The target is a molybdate transport system regulatory protein from Mangrovibacterium, or possibly one domain of it.

Target sequence: MKISSQNQLKGVIVAITEGMVNSEVDIELDNGMFIAAVITNSAVESLGLERDAAAFAFMKASNVMIGIGDFQVSARNVLPGKISAIKDGIVNSQVELDLGGGVKLTSVITKSSVDHLELAVGKEVSAIIKASSVVLGVE

The starting design is a helical minibinder of 64 residues: SPGLTPEERIREDELKKEIRYLRWKLKKLDQRYAMGDKSEELIQAIIDTTAELMRARAEYAKYQ

In silico complex, binder last:
């Protein structure tokens, strides 16, 4: 299965919490971290999502924010990691995060943000991802 | 692990699932505590879930 997102994280569904229209699907990633996705109840049904089943989480690199230090945010997913690479483009920079255990995540932010936040390889950061921006897939 | 019976494989799998769920449950409880919930009910749930997780891990280790 190939999807155009720059981030494809494999995991196992640990819980599905049904709301009125949407469900929160919680997934344990291969490194033991948890990620939450919020999708429609109809998507849960049509994909046949079940607890303890394998699933993939897909995220656009532009939807991965980077935070430094201690902070509190409303986003469900705050994943600690270290910057392992920075690749400059013309306007934006592609920042690779090592979350440990072989799990990597890519963020795309402006060059000015990289400069302002003083991002560098080896810096400890957190990835910040809205649960509603996580796309789920199954094989 | 060599030589597991079908019954032992079933138990090992159930423990793997239980450990995954308890780890997630404990994370959610810890999150509530960090956000300001200091109720006796929450604290007891954290204690109980930690104990359940420790027991499940000890049993799971027997199948490794």
């Amino acid at each position: 299965m190939k999807i155009s997102s720059q981030n494809q994280l494999k995991g196992v569904i640990v819980a599905i919490t049904e709301g009125m229209v949407n469900s929160e699907v919680d997934i344990e990633l291969d490194n033991g971290m948890f990620i939450a996705a919020v999708i429609t109840n109809s998507a849960v049904e049509s994909l046949g999502l079940e607890r303890d089943a394998a699933a993939f989480a897909f995220m656009k690199a532009s939807n991965v924010m980077i935070g430094i230090g201690d902070f509190q945010v409303s986003a469900r997913n705050v994943l600690p990691g270290k910057i392992s690479a920075i690749k400059d483009g013309i306007v934006n920079s592609q920042v690779e995060l090592d979350l440990g255990g072989g799990v990597k995540l890519t963020s795309v932010i402006t060059k000015s943000s990289v400069d302002h936040l003083e991002l560098a390889v080896g810096k400890e950061v957190s990835a910040i991802i809205k649960a509603s921006s996580v796309v789920l897939g199954v094989e | 692990s060599p030589g597991l019976t079908p019954e032992e494989r079933i138990r090992e799998d159930e423990l793997k699932k239980e450990i995954r769920y308890l780890r997630w449950k404990l994370k959610k409880l810890d999150q509530r505590y960090a956000m300001g919930d200091k109720s006796e009910e929450l604290i007891q749930a954290i204690i109980d879930t930690t104990a359940e997780l420790m027991r499940a891990r000890a049993e799971y280790a027997k199948y490794q």

The site lies mostly on the target's strands, where nonpolar Val12, Val14, Ala15 and Phe34 sit among acidic Glu24, Asp26, Glu28 and Asp52. Loops supply Arg51, Gln72 and Arg76, and the binder faces all this with its first helix.

All structures and binding outcomes here are computed estimates, and none has been measured. Each mutant is compared with the parent, the best design up to that point.

## Two arginines and a lysine

What does R20H/R23L/K27Y do? Binder Arg20 lies against target Val12, Val14 and Glu28 and forms a salt bridge with Asp52. Binder Arg23 pairs with target Glu28, hydrogen-bonds to the Gly32 backbone and, like binder Lys27, touches target Phe34.

The mutant underperforms badly in silico and cannot be placed reliably. Removing two positive charges from an acidic site is a plausible cause.

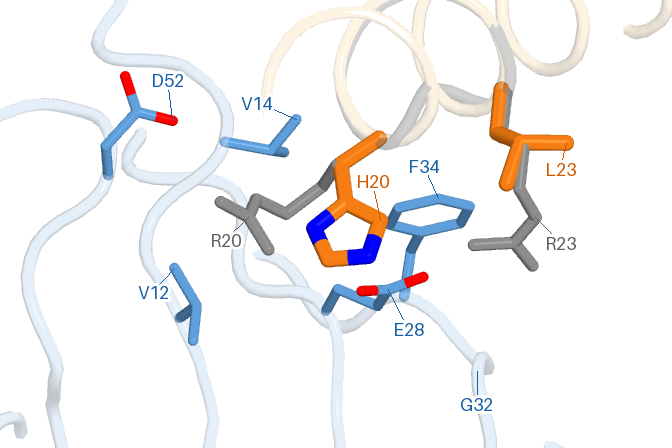
R20H and R23L overlaid on the parent's pose near target Glu28, Phe34 and Asp52, with old side chains gray, new ones orange and target residues blue. Dashes in these pictures mark polar contacts in a single prediction; the text follows the consensus of the predictions, so the two can differ.

## Proline and histidine

How does E7P/K27H fare? Glu7, early in the first helix, has no steady target contact, while Lys27 rests on target Phe34.

This is a better predicted binder and becomes the parent. His27 keeps the Phe34 contact, and Pro7 stays clear of the target. A ring may suit Phe34, or proline may steady the helix's start; either mutation could be responsible.

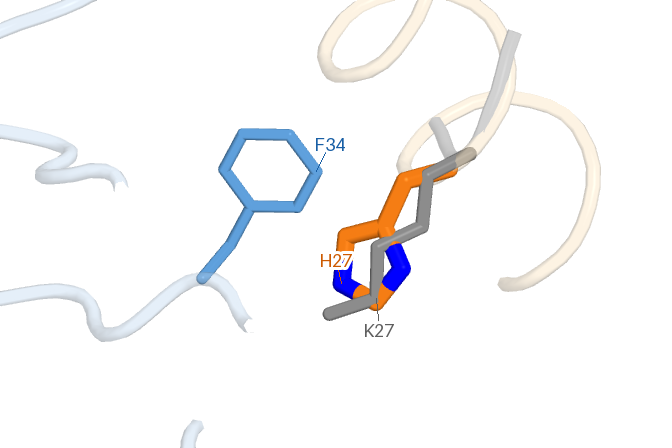
K27H beside target Phe34.

## Positions 17, 21 and 23

What follows from K17S/Y21L/R23M? Binder Lys17 touches target Asp52, binder Tyr21 touches target Arg51, and binder Arg23 engages target Glu28, Gly32 and Phe34.

A far poorer predicted binder results. Ser17 hydrogen-bonds to Asp52, but Leu21 only grazes target Val14 and Arg51, and Met23 only brushes Phe34. Methionine cannot reproduce arginine's salt bridge or backbone hydrogen bond, which probably contributes.

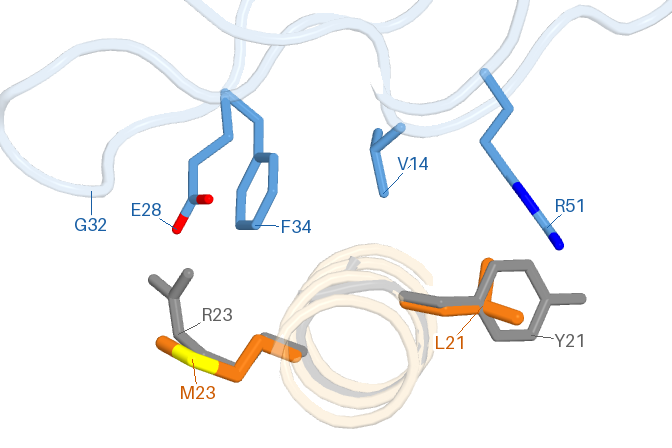
R23M and Y21L near target Val14, Glu28, Phe34 and Arg51.

## Glutamine and two rings

What about R20Q/R23F/K28Y? In this parent both arginines form salt bridges with target Glu28, Arg20 also with Asp52, and binder Lys28 pairs with target Glu24.

It underperforms by a wide margin in silico, with no dependable pose. All three replacements are neutral, likely leaving those acids without partners.

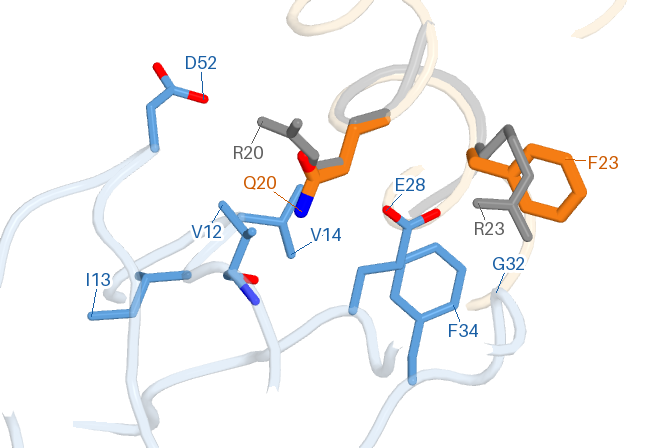
R20Q and R23F overlaid on the parent's pose near target Glu28, Phe34 and Asp52.

## Positions 17, 23 and 28

How does K17Y/R23W/K28I compare? The binder's original residues meet target Asp52, Glu28 and Glu24 respectively, and Arg23 also reaches Gly32 and Phe34.

The mutant is a much poorer predicted binder, and its placement is uncertain. Arg20 remains, but apparently cannot compensate for trading three other charges for bulky hydrophobic groups.

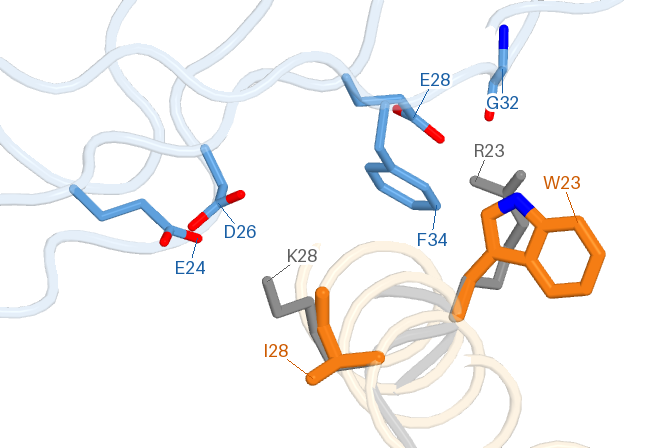
R23W and K28I overlaid on the parent's pose near target Glu24, Glu28 and Phe34.

## Leucine and glutamine

What happens with K17L/A34Q? Binder Lys17 leans on target Asp52, and binder Ala34 grazes target Gln72.

This one underperforms in silico. Leu17 and Gln34 retain those contacts, but binder Tyr21 loses target Arg51. Leucine may be a less suitable neighbor for an acid than lysine, though the mutations are not tested separately.

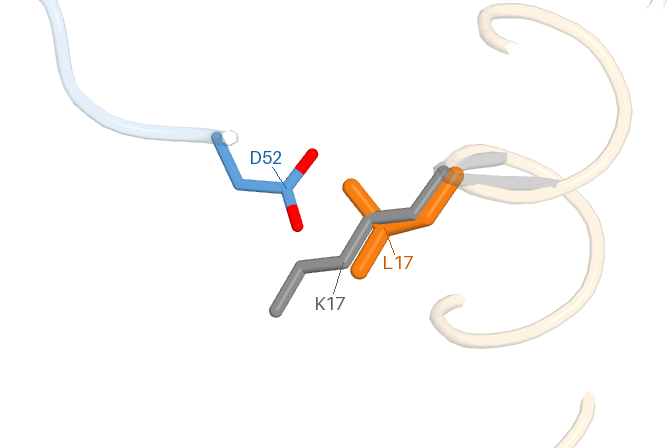
K17L beside target Asp52.

## Positions 20, 21 and 27

Where does R20W/Y21K/H27F lead? Binder Arg20 spans the target's two valines, Glu28 and Asp52, while binder Tyr21 and His27 touch target Arg51 and Phe34.

It gives a far poorer predicted binder with no trustworthy pose. Tryptophan cannot form salt bridges, and Lys21 could repel Arg51, but the individual effects are unknown.

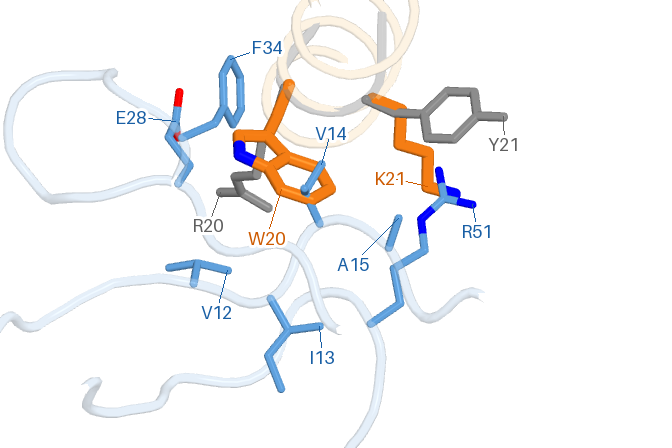
R20W and Y21K overlaid on the parent's pose near target Val12, Val14, Glu28 and Arg51.

## Rearranging charges

What comes of R20E/Y21K/K28F? Binder Arg20 pairs with target Glu28 and Asp52, binder Tyr21 touches target Arg51, and binder Lys28 pairs with target Glu24.

In silico it underperforms severely and finds no convincing placement. In the parent's pose, Glu20 would face acids and Lys21 an arginine, so repulsion is a likely factor.

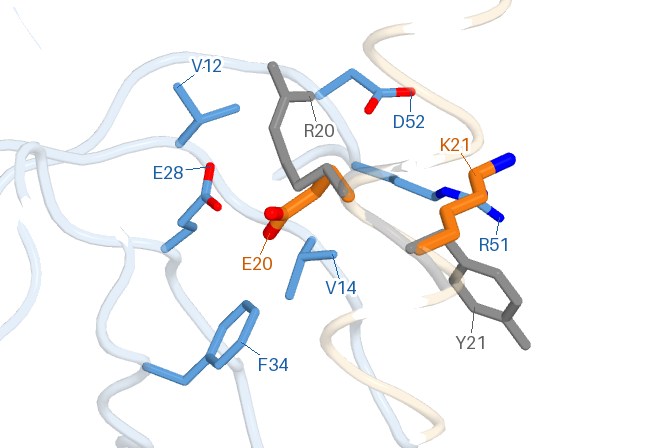
R20E and Y21K overlaid on the parent's pose near target Glu28, Arg51 and Asp52.

## Two smaller side chains

How does A34G/E52A perform? Binder Ala34 just reaches target Gln72, and binder Glu52, on the second helix, has no lasting target contact.

It roughly matches the parent in silico and is not kept. Gly34 still grazes Gln72 and Ala52 stays out of contact, suggesting that neither original side chain contributes much.

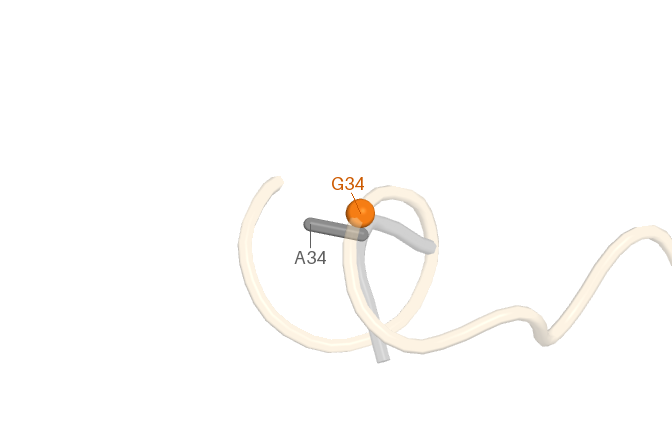
A34G, with no target residue close enough to show.

## Lysine and glutamine

What is the effect of R20K/K28Q? Binder Arg20 covers target Val12 and Val14 while pairing with Glu28 and Asp52; binder Lys28 pairs with target Glu24.

The mutant is a much poorer predicted binder. Lys20 keeps only the Glu28 salt bridge, and Gln28 hydrogen-bonds to target Arg76 instead of Glu24. Charge alone seems insufficient at position 20, where arginine's broad, flat tip can reach several partners, although losing Lys28 may also matter.

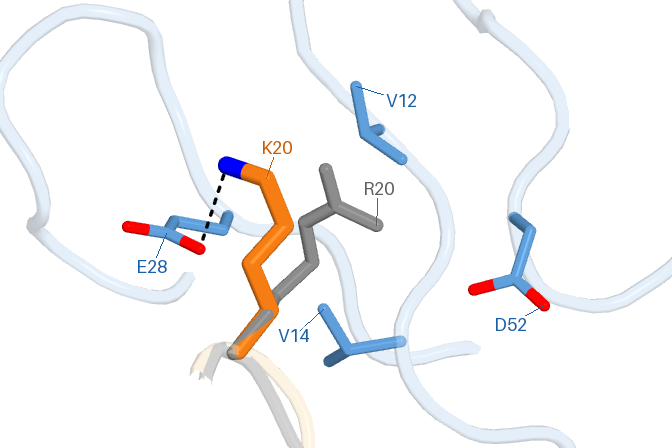
R20K near target Val12, Val14, Glu28 and Asp52.

## Glycine and glutamate

What does R20G/Q31E change? Binder Arg20 contacts the target's valines, Glu28 and Asp52, whereas binder Gln31 only skims target Arg76.

It heavily underperforms in silico. The binder adopts a different pose, with Gly20 brushing target Met33 and Pro80 and Glu31 pairing with target Lys82. That new salt bridge apparently cannot replace the original contacts.

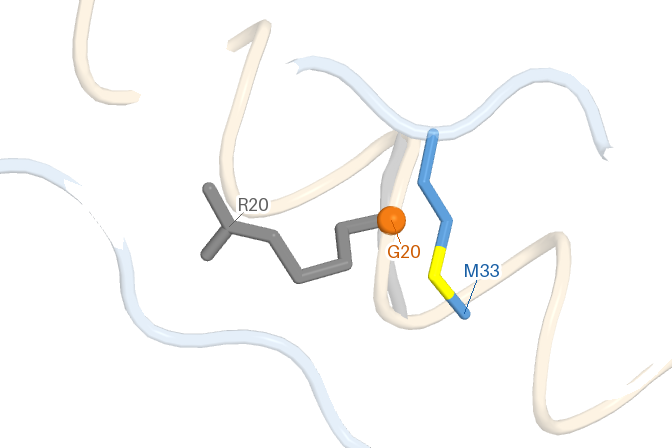
R20G near target Met33, with the parent overlaid on the new pose.

## Two phenylalanines and an alanine

How does H27F/D30F/E40A turn out? Binder His27 rests on target Phe34; Asp30 and, on the second helix, Glu40 make no steady target contact.

It outperforms the parent in silico and replaces it. Phe27 touches Phe34, while Phe30 and Ala40 remain out of contact. Aromatic packing may improve, or shedding two negative charges may help near an acidic site. Phe27 was also in R20W/Y21K/H27F, whose poor showing therefore probably stems from its other mutations.

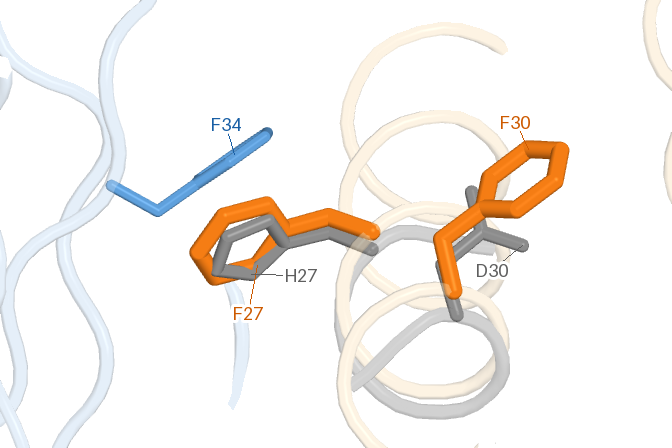
H27F and D30F, shown with target Phe34.

## Positions 17, 20 and 31

What about K17Y/R20M/Q31K? Binder Lys17 touches target Asp52, and binder Gln31 grazes target Arg76. Binder Arg20 now pairs only with Asp52, while lying against target Val12, Val14 and Glu28.

This is a far poorer predicted binder, with an unreliable pose. Asp52 loses both positive neighbors, and Lys31 might repel Arg76.

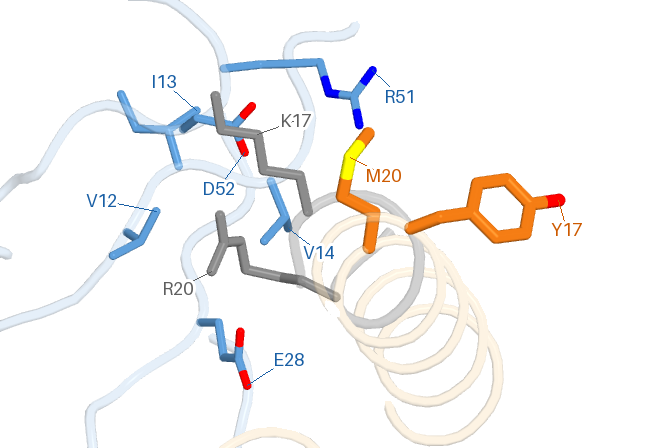
R20M and K17Y near target Val12, Val14, Glu28 and Asp52.

## Positions 20 and 31

And R20M/Q31K, leaving Lys17 in place? Again the binder's Arg20, on the target's valines and acids, and Gln31, near target Arg76, are replaced.

It too underperforms greatly in silico and lacks a credible pose, so the drop does not require K17Y. Methionine could cover valines but cannot pair with Asp52, making it the likelier cause.

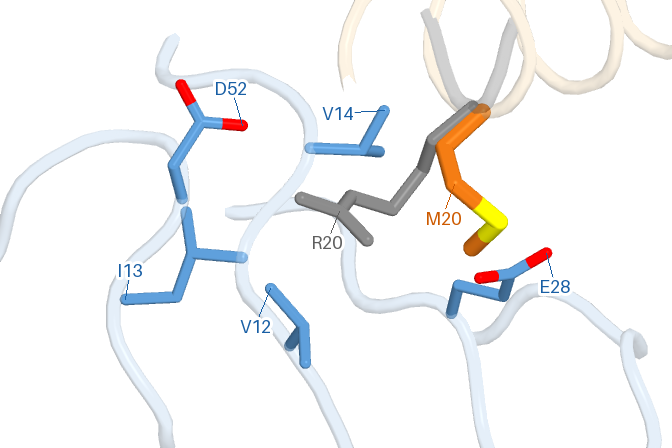
R20M overlaid on the parent's pose near target Val12, Val14, Glu28 and Asp52.

## Positions 21, 27 and 35

How does Y21G/F27Y/M35L do? Binder Tyr21 and Phe27 touch target Arg51 and Phe34, and binder Met35 brushes target Gln72.

The result is a much poorer predicted binder. Tyr27 retains Phe34, but Gly21 and Leu35 have no steady contacts. Binder Arg20, Arg23 and Lys28 also lose contacts with target Glu28, Phe34 and Glu24 respectively. Glycine may loosen the helix, which could explain such widespread losses.

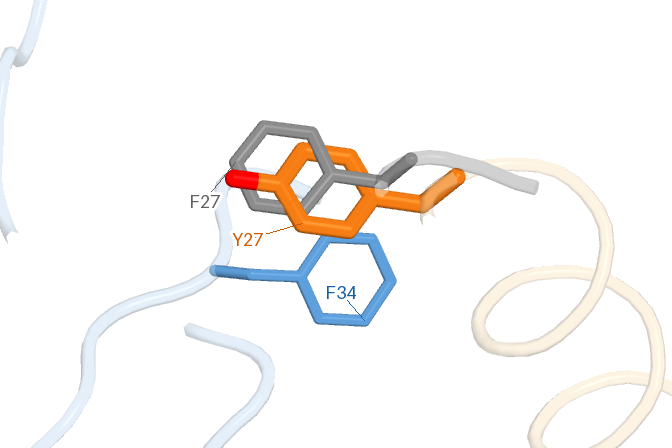
F27Y beside target Phe34.

## Positions 30 and 60

What does F30N/Y60F bring? Neither binder Phe30 nor Tyr60, on the second helix, steadily touches the target.

It is about as good a predicted binder as the parent, which stays. The new residues remain out of contact, and binder Tyr21 loses target Arg51 at no evident cost. Neither that contact nor the ring at position 30 looks essential.

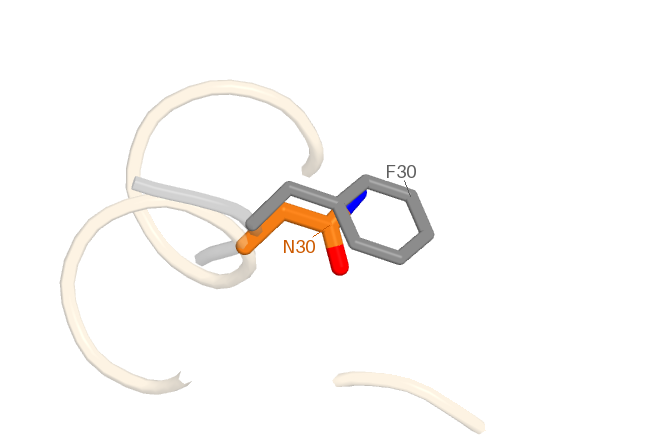
F30N, with no target residue close enough to show.

## Two alanines

What happens with K28A/M35A? Binder Lys28 forms a salt bridge with target Glu24, while binder Met35 only grazes target Gln72.

The mutant underperforms sharply in silico and cannot be positioned with confidence. Since Met35 contributes so little contact, the lost salt bridge is the more probable cause.

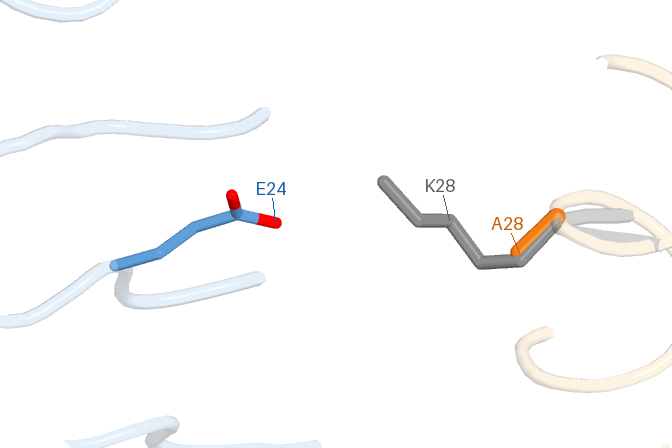
K28A overlaid on the parent's pose beside target Glu24.

## A loop and the second helix

How does G3N/D48E compare? Binder Gly3, in a loop, and Asp48, on the second helix, have no consistent target contacts.

It ties approximately with the parent in silico and is not adopted. Neither replacement engages the target, which likely explains the indifference.

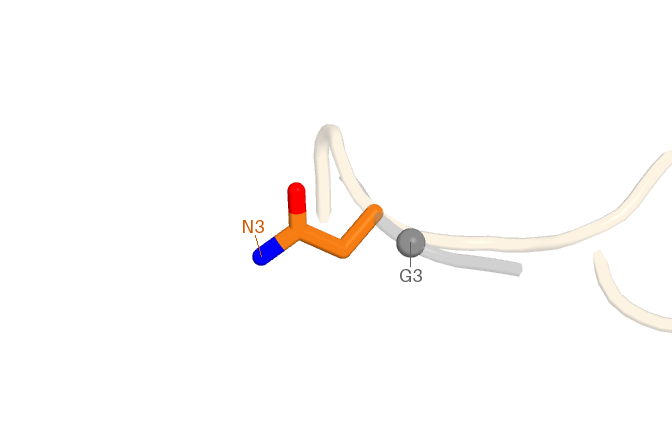
G3N, with no target residue close enough to show.

## Glutamine and phenylalanine

What follows from K17Q/Y21F? Binder Lys17 touches target Asp52, and binder Tyr21 touches target Arg51.

A far poorer predicted binder emerges. Both contacts disappear and the pose shifts, taking binder Arg20 off target Val12, Val14 and Glu28. Binder Phe27 gains target Asp26 and Ile35, and binder Lys28 pairs with Asp26. The missing charge or hydroxyl may normally help align the helix.

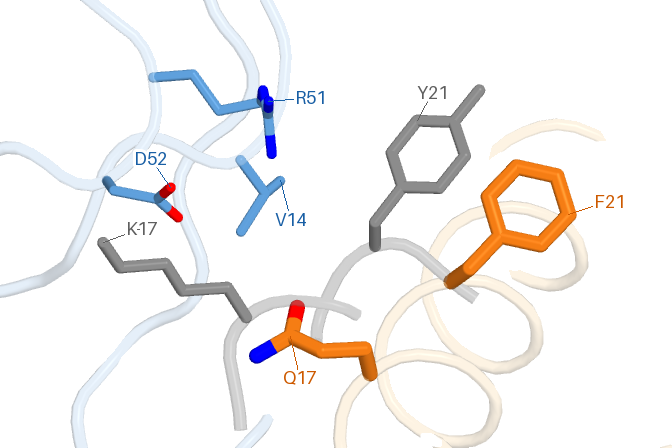
Y21F and K17Q near target Val14, Arg51 and Asp52.

## What this target wants

The best design carries E7P/K27F/D30F/E40A: SPGLTPPERIREDELKKEIRYLRWKLFKLFQRYAMGDKSAELIQAIIDTTAELMRARAEYAKYQ

It is a far better predicted binder than the starting design, and its modelled interface is confident.

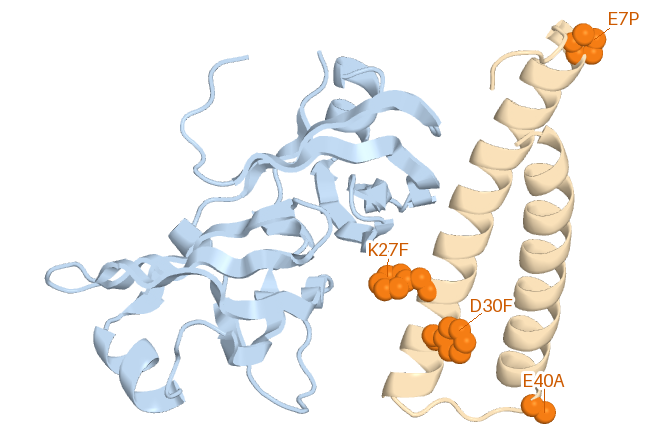
The final complex, with the target pale blue, the binder pale orange and side chains that differ from the start as orange spheres.

The predictions favor a helix that combines positive charge with nonpolar packing. They favor Arg20 across target Val12, Val14, Glu28 and Asp52; Arg23 against target Glu28, Phe34 and the Gly32 backbone; and Lys28 paired with target Glu24. Binder Trp24, never mutated, covers target Val14, Ala15, Asp26 and Phe34 and hydrogen-bonds to Asp26 in the final model.

A ring at binder position 27, histidine or phenylalanine, accompanies both predicted gains, though neither isolates it. Lys17 and Tyr21 are best retained beside target Asp52 and Arg51, while peripheral positions appear more tolerant.

Mutations always came in groups, so individual roles remain inferences. Still, the predictions argue against neutralizing or reversing the interface's positive charges, and against replacing Arg20 even with lysine.